The target is a bacterial DUF4037 domain-containing protein.

Target sequence: MKNFRLLTGNLPSYDKQILKALNRGDLVSVNHRISAFIESYFDIIFAVNELTHPGEKRMIDYAKEHAKFLPKDFEENMNELLSSIGSNINDVENNLKTIIKNLEDII

Starting antibody Fv, numbered sequentially along each chain: VH: EVQLVESGGGLVRPGRSLRLSCTVSGFGNVIGRISWVRQAPGKGLEWISFIQSKSYGGTKEYAASVKGRFTISRDDSKNIAYLQMNSLKTEDTAVYYCTRDTKYYSEDGSLYIMRVWGQGTTVTVSS VL: DIQMTQSPSSLSASVGDRVTITCRTSQDIRTLLAWYQQKPGKAPKLLIFDASTLMTGVPSRFSGSGSGTVFTLTISSLQPEDFAAYYCQQAYTTRYTFGQGTRLEIK

Structure prediction before any mutation:
């Protein structure tokens, strides 16, 4: 379901779940919550662009090729988020804020 | 998809006030950046105001024709943007549309485009 | 504020005709211009943004061109559904402005 509030909001959203798991050092949980975040993130991008979702294979390349409306720096943002398991929590928090802001811009 | 519904239009006397609402739905009811555009009977489009998303500090801008009389605001918990229209004049008679503005990154810079429009609500200012 | 002047203000044409509408701006706005179509009783619909980029679902008979201070919207082979009002709009400054509109009627 294309729902921005899964990424961020007042209830436990994926951004808050990622930060909470990072704070307690639970790297397996961090990985699971980042995957859920990315799934919802791309669901929104494909919906904004009226694209049929290609499945999980090569989502970045597909979006680059077919989407007219992409978040600023989306590829760099996704690569950085995927590499953030075990990273400094402040860096991850700042990256998530940037990712969410840039996605909101194109909705 | 994003949908916008305006409400609050009606008939009012000059000098009075009216508040319009723009209710946003879709994508978990993200408001984002909202503009108001009006169209007087038989006339063209006139942009009148925007309010930025909270991510940009909720900054506002107004067309000269309404600055000082109109106030745009937002309530993100209700997914509503408002246009408070004070000191109404007969020339404010129009259909009022709200838009959800989308940011696009061009080679020549970035711009906001009025991608999604509501159906409009009619304001008539008459003695 | 940036002045936007459309020409012609109104025009009659037949199905199949090539139609060109011009938008002139009072200052250089680079390519930061959009075109809208509006049918009677309906909200405007975005056709073209960034001077020449077609919105998803807009027929390829529509095209936009220009940069700086002169922009054109062209319909290469007019169809019955294209009879509408057309507006240009600059997105260069924070106080957006529209052209006065062009009303396209069937001959």

All structures and binding outcomes described here came from computed models of the complex, not from measurements.

## Design 1: VH N29G

With N29G in CDR-H1, the antibody was predicted to bind better. VH Asn29 had hydrogen-bonded to target Arg5 through its backbone, and glycine kept that bond without needing a side chain. The contacts did not explain the gain, though glycine may have let the loop sit with less strain. This design became the reference, the best so far and the basis for further substitutions.

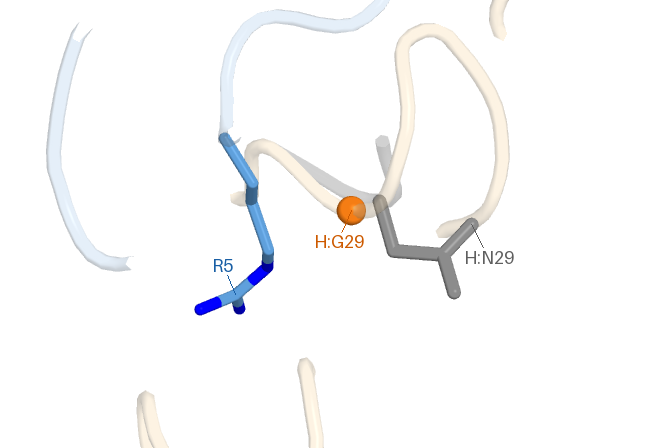
VH N29G beside target Arg5, with the old side chain in gray, the new residue in orange and the target in blue. Here and below, any dashes link polar atoms that lie close in one sampled model; the text counts only contacts that most of the models share.

## Design 2: VH T102A

The CDR-H3 substitution T102A ranked worse than the reference and was dropped. VH Thr102 had packed against target Phe69 and Ile106 and hydrogen-bonded to the backbone of target Ile107. Alanine retained only the Ile106 contact, and a new backbone hydrogen bond from VL Leu54 to target Lys68 did not compensate. Threonine probably suited this spot because it offers both a methyl group for packing and a hydroxyl for bonding.

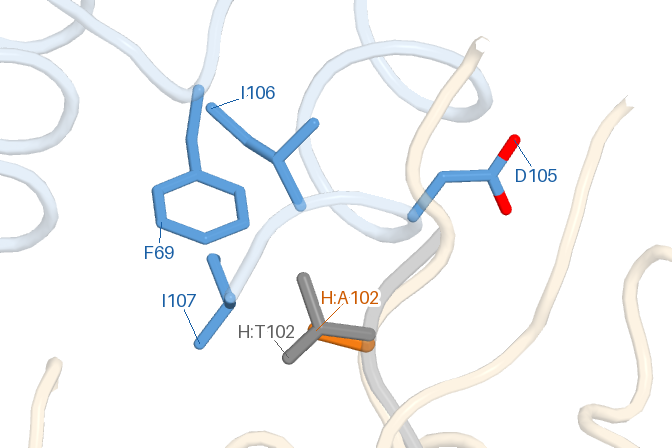
VH T102A with target Phe69, Asp105, Ile106 and Ile107.

## Design 3: VH Y105S

Predicted binding was about the same after Y105S in CDR-H3, so the reference stayed. VH Tyr105 had rested against target Lys72 and hydrogen-bonded to target Asp105, whereas serine only grazed Lys72. The tyrosine's contacts apparently contributed little.

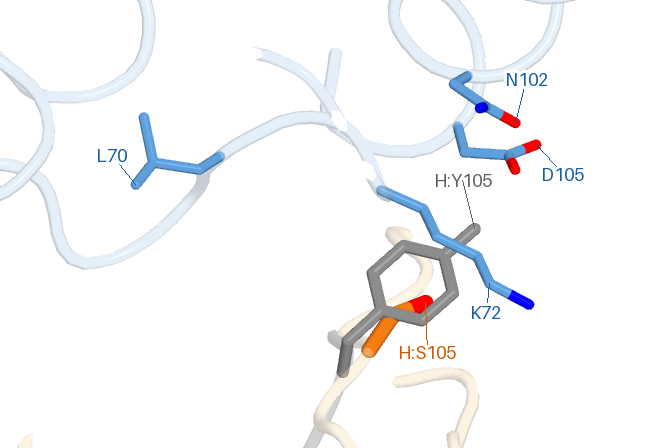
VH Y105S near target Leu70, Lys72, Asn102 and Asp105.

## Design 4: VH G28L, R100V and T102H

Combining G28L in CDR-H1 with R100V and T102H in CDR-H3 gave a design that ranked far worse and was discarded. In the reference, VH Gly28 brushed target Asn3 and Arg5, while VH Arg100 lay against target Ile107 and hydrogen-bonded to the target backbone at Glu104 and Ile107. Valine's side chain cannot make those bonds, and histidine may have been too bulky to replace VH Thr102. The variant could not be placed reliably on the target, however, and no one substitution could be blamed.

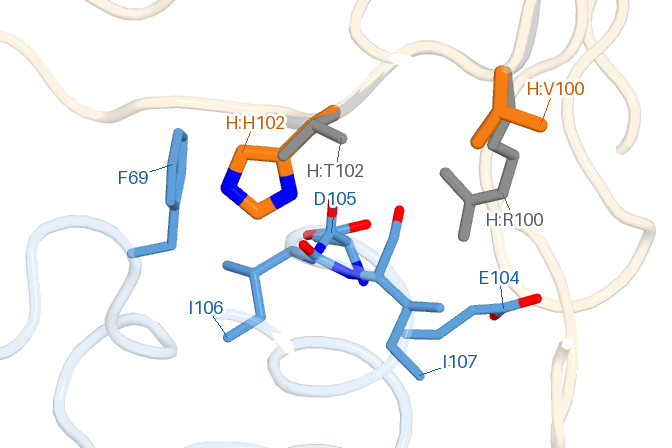
VH T102H and R100V laid onto the reference pose, with target Phe69 and Glu104 through Ile107.

## Design 5: VH F27L and VL F49H

This pair, VH F27L in CDR-H1 and VL F49H in the framework, was predicted to bind far worse and was not kept. VH Phe27 had packed against target Lys2, Ile44, Ala47, Val48 and Ile107. Leucine preserved a backbone hydrogen bond with target Phe4 but no longer reached Ile44, Ala47 or Val48, and VH Val30 lost contact with target Glu104. VL His49 still met target Phe69, as phenylalanine had. Poorer filling of the hydrophobic patch around VH position 27 was the likeliest cause, although neither substitution was tested alone.

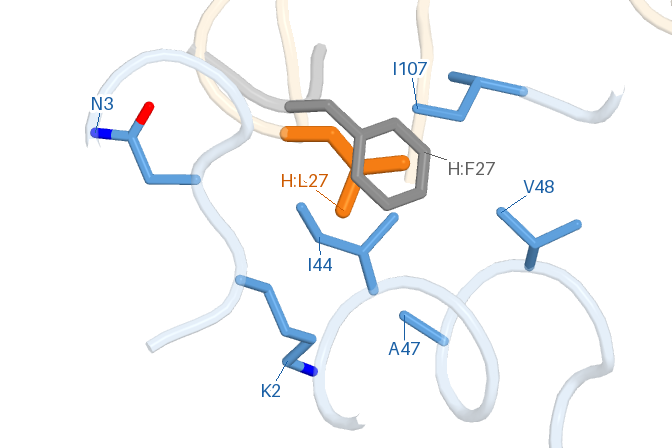
VH F27L among target Lys2, Ile44, Ala47, Val48 and Ile107.

## Design 6: VH G57D and VL A91L

Together, VH G57D in CDR-H2 and VL A91L in CDR-L3 ranked better, and both entered the reference. Neither position made steady contact with the target before or after, so the contacts offered no explanation. An indirect effect on loop shape or on VH–VL packing was possible.

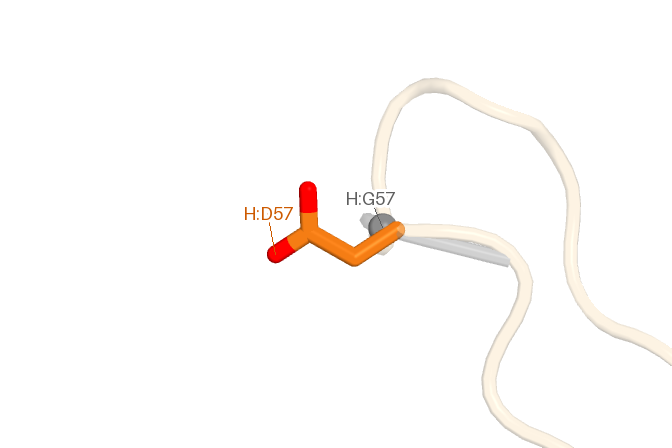
VH G57D, with no target residue close enough to be drawn.

## Design 7: VH K103L, Y105V and L111Y

The CDR-H3 substitutions K103L, Y105V and L111Y ranked far worse as a set and were rejected. No dependable binding pose emerged. In the reference, VH Lys103 lay against target Asp105 and the two shared a backbone hydrogen bond, while VH Leu111 had no lasting target contact. Because VH Tyr105 had tolerated serine, losing its ring was unlikely to be the whole cause. The new side chains may instead have distorted the loop.

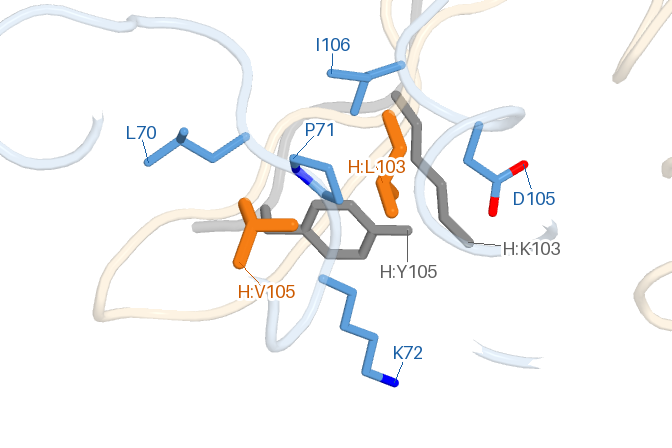
VH Y105V and K103L with target Leu70, Pro71, Lys72, Asp105 and Ile106.

## Design 8: VH R100S, Y104L and R115W

With R100S, Y104L and R115W in CDR-H3, the antibody was predicted to bind far worse, and the reference stood. VH Tyr104 and Arg115 had both packed against target Phe69. Arg115 had also touched target Val48 and hydrogen-bonded to its backbone. The variant's position on the target was uncertain, plausibly because it lacked both arginines that had gripped the target backbone, but the individual effects could not be separated.

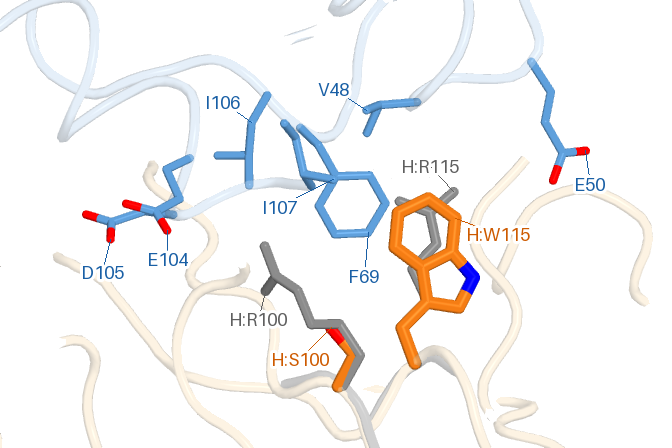
VH R115W and R100S laid onto the reference pose, with target Val48, Glu50, Phe69 and Glu104 through Ile107.

## Design 9: VH S53R and Y112N

Pairing S53R in CDR-H2 with Y112N in CDR-H3 ranked far worse, and neither was retained. VH Ser53 had scarcely reached target Glu104, whereas arginine formed salt bridges with target Glu104 and Asp105. VH position 112 had no steady target contact as either residue.

Elsewhere, VH Phe27 lost its packing with target Lys2 and Ile44 and its backbone bond with target Phe4. It and VH Gly28 now met target Thr8, and VH Tyr104 reached target Lys68. This suggested that the new charge pairing came with a costly displacement of CDR-H1.

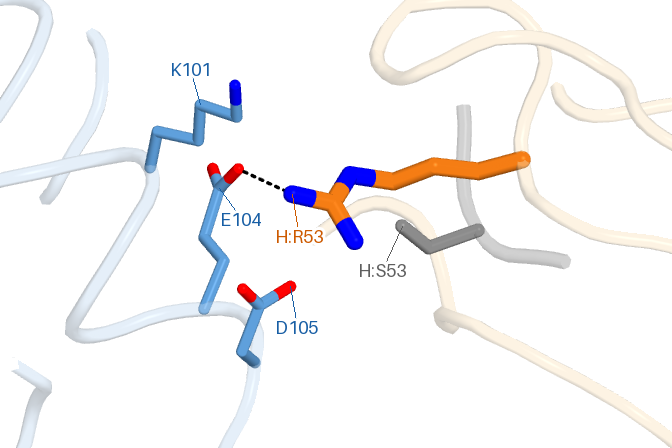
VH S53R beside target Lys101, Glu104 and Asp105.

## Design 10: VH G28N and R115I

The design carrying G28N in CDR-H1 and R115I in CDR-H3 was predicted to bind far worse and was set aside. Its pose was too uncertain to assign contacts. VH Gly28 had only skimmed target Lys2, Asn3 and Arg5, and asparagine may have crowded that space. Isoleucine, meanwhile, could not reproduce the hydrogen bond from VH Arg115 to the backbone of target Val48.

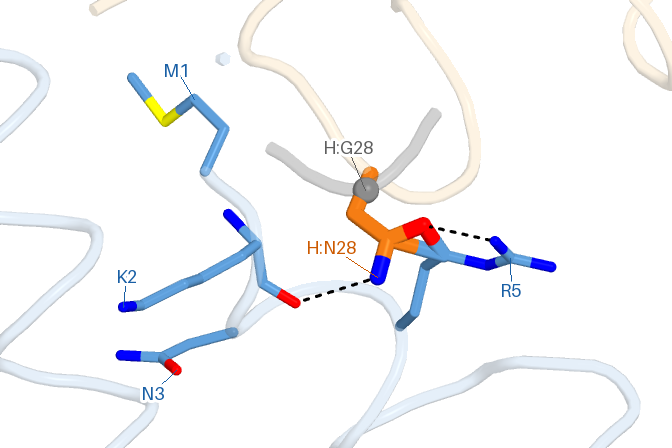
VH G28N near target Met1, Lys2, Asn3 and Arg5.

## Design 11: VH R115S

On its own, R115S in CDR-H3 ranked far worse, so arginine stayed. This single substitution was enough to leave the antibody without a reliable pose. Serine was probably too short either to bond with the backbone of target Val48 or to pack against Val48 and Phe69. Loss of VH Arg115 could therefore also have accounted for designs 8 and 10, although their other substitutions may have done harm too.

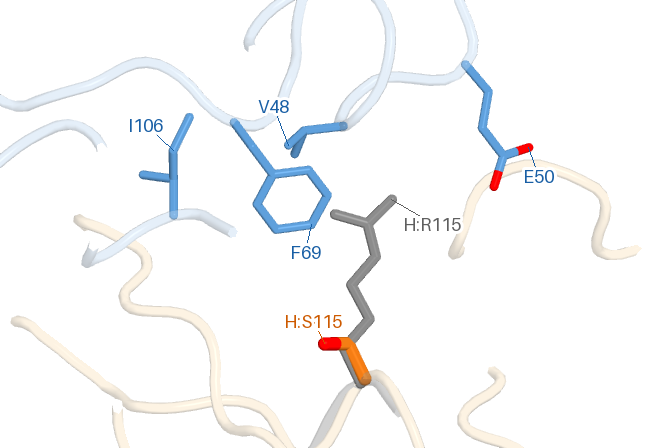
VH R115S laid onto the reference pose, with target Val48, Glu50, Phe69 and Ile106.

## Design 12: VL F49L

The framework substitution F49L ranked about level with the reference and was not adopted. VL Leu49 packed against target Phe69 as phenylalanine had, suggesting that a nonpolar side chain sufficed without an aromatic ring. The hydrogen bond from VH Tyr105 to target Asp105 disappeared, again at no evident cost.

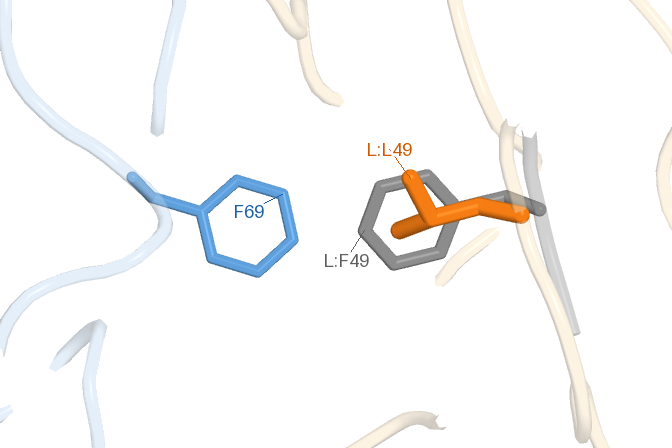
VL F49L next to target Phe69.

## Design 13: VH G28L, K103L and Y112W

Predicted binding became far worse with G28L in CDR-H1 plus K103L and Y112W in CDR-H3, and the reference was unchanged. The modelled complex was unreliable. VH Tyr112 had lacked steady target contact, while Gly28 sat close to the target's N-terminus and Lys103 lay against target Asp105. Leucine could have crowded the first of these sites and removed a favorable charge at the second. Both leucines had appeared in earlier poorly ranked combinations, but neither was isolated.

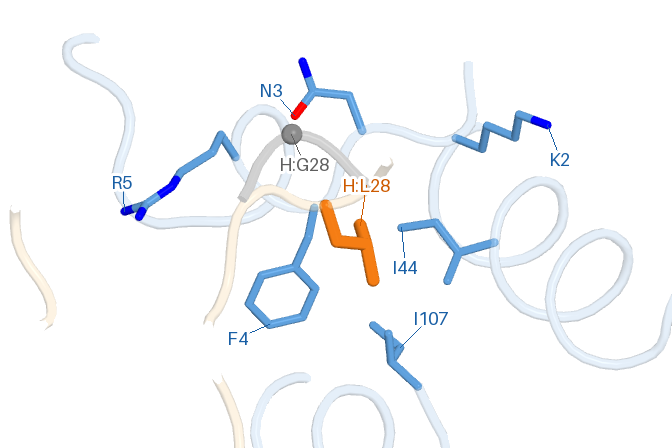
VH G28L laid onto the reference pose, with target Lys2 through Arg5, Ile44 and Ile107.

## Design 14: VH Y56P

Y56P in CDR-H2 was predicted to bind worse and was dropped. VH Tyr56 had lain across target Lys101 and Asp105, a helical turn apart, and hydrogen-bonded to Asp105. Proline made only glancing contact with Lys101, and VH Tyr105 also lost its bond to Asp105. Since that last bond had seemed dispensable, the missing Tyr56 contacts or proline's rigid backbone were likelier causes.

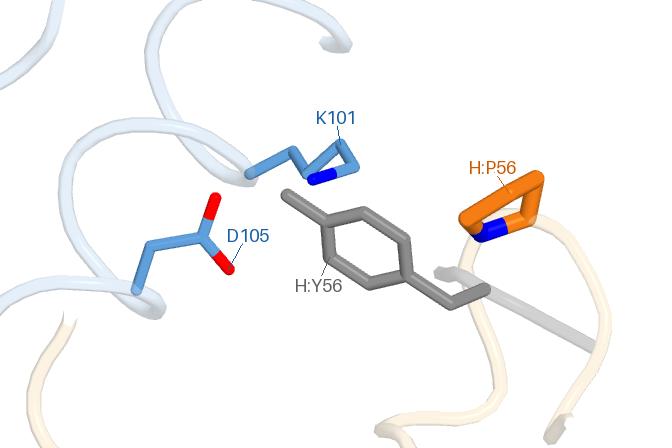
VH Y56P with target Lys101 and Asp105.

## Design 15: VH S53F and R100K

The combination of S53F in CDR-H2 and R100K in CDR-H3 ranked far worse and was rejected. VH Phe53 gained packing against target Glu104 and Asp105, and VL Leu54 gained a backbone bond to target Lys68. VH Lys100 kept arginine's contacts with target Ile107 but not its bond to the Glu104 backbone.

Hydrogen bonds from VH Phe27, Gly29 and Thr102 to target Phe4, Arg5 and Ile107, respectively, were also lost. Lysine may have been unable to bridge backbone sites as arginine's broad guanidinium group can. Alternatively, bulk at VH position 53 may have shifted the antibody, which would also fit design 9.

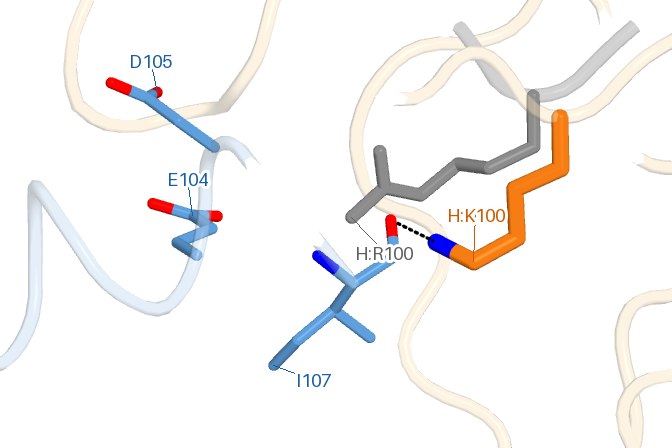
VH R100K with target Glu104, Asp105 and Ile107.

## Design 16: VH Y112W, VL T93S and VL Y96W

With VH Y112W in CDR-H3 and VL T93S and Y96W in CDR-L3, the antibody ranked better, and all three entered the reference. Unlike tyrosine, the larger VH Trp112 packed against target Asp105. Neither VL position touched the target steadily before or after. VH Tyr104 gained contact with target Lys68 as VL Thr53 lost it, and VH Tyr105 gave up its bond to Asp105.

The Trp112 contact was a plausible source of the gain, but the VL substitutions could have helped indirectly. Y112W had also been present in design 13, so it did not ensure improvement in every combination.

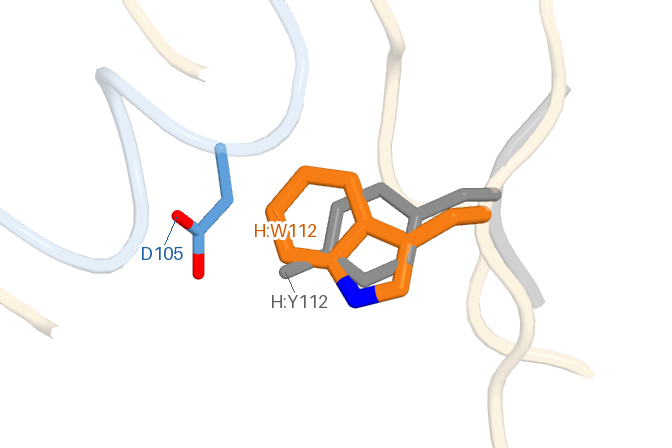
VH Y112W beside target Asp105.

## The final design and what the predictions favored

Design 16 was the best overall and was predicted to bind far better than the start. It carried VH N29G, G57D and Y112W with VL A91L, T93S and Y96W.

Final sequence: VH: EVQLVESGGGLVRPGRSLRLSCTVSGFGGVIGRISWVRQAPGKGLEWISFIQSKSYDGTKEYAASVKGRFTISRDDSKNIAYLQMNSLKTEDTAVYYCTRDTKYYSEDGSLWIMRVWGQGTTVTVSS VL: DIQMTQSPSSLSASVGDRVTITCRTSQDIRTLLAWYQQKPGKAPKLLIFDASTLMTGVPSRFSGSGSGTVFTLTISSLQPEDFAAYYCQQLYSTRWTFGQGTRLEIK

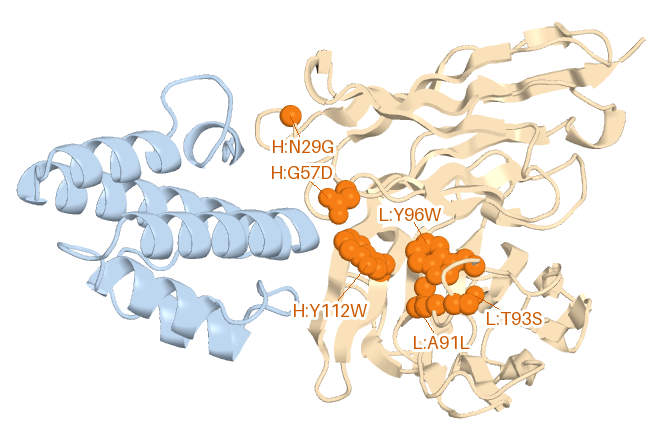
The final complex, with the target in pale blue, the antibody in pale orange and the side chains that differ from the start as orange spheres.

The predictions favored a binder that held the target's backbone with hydrogen bonds while covering the nearby hydrophobic surface. Single substitutions supported a long arginine at VH 115 for target Val48 and Phe69, threonine at VH 102 for target Phe69, Ile106 and Ile107, and tyrosine at VH 56 for target Lys101 and Asp105. Glycine was preferred to asparagine at VH 29.

Combined substitutions pointed less certainly to phenylalanine at VH 27 for the patch around target Ile44, Ala47 and Val48, arginine at VH 100 for the target's C-terminal backbone, and VH Lys103 and Trp112 against target Asp105. There was more freedom at VH 105, which accepted serine, and at VL 49, which accepted leucine.

The changes to avoid, on these predictions, were replacing VH Arg100 or Arg115, shrinking VH Phe27, Tyr56 or Thr102, and probably adding bulk at VH 28 or 53. New salt bridges or packing did not improve the ranking when CDR-H1 lost its backbone bond with target Phe4.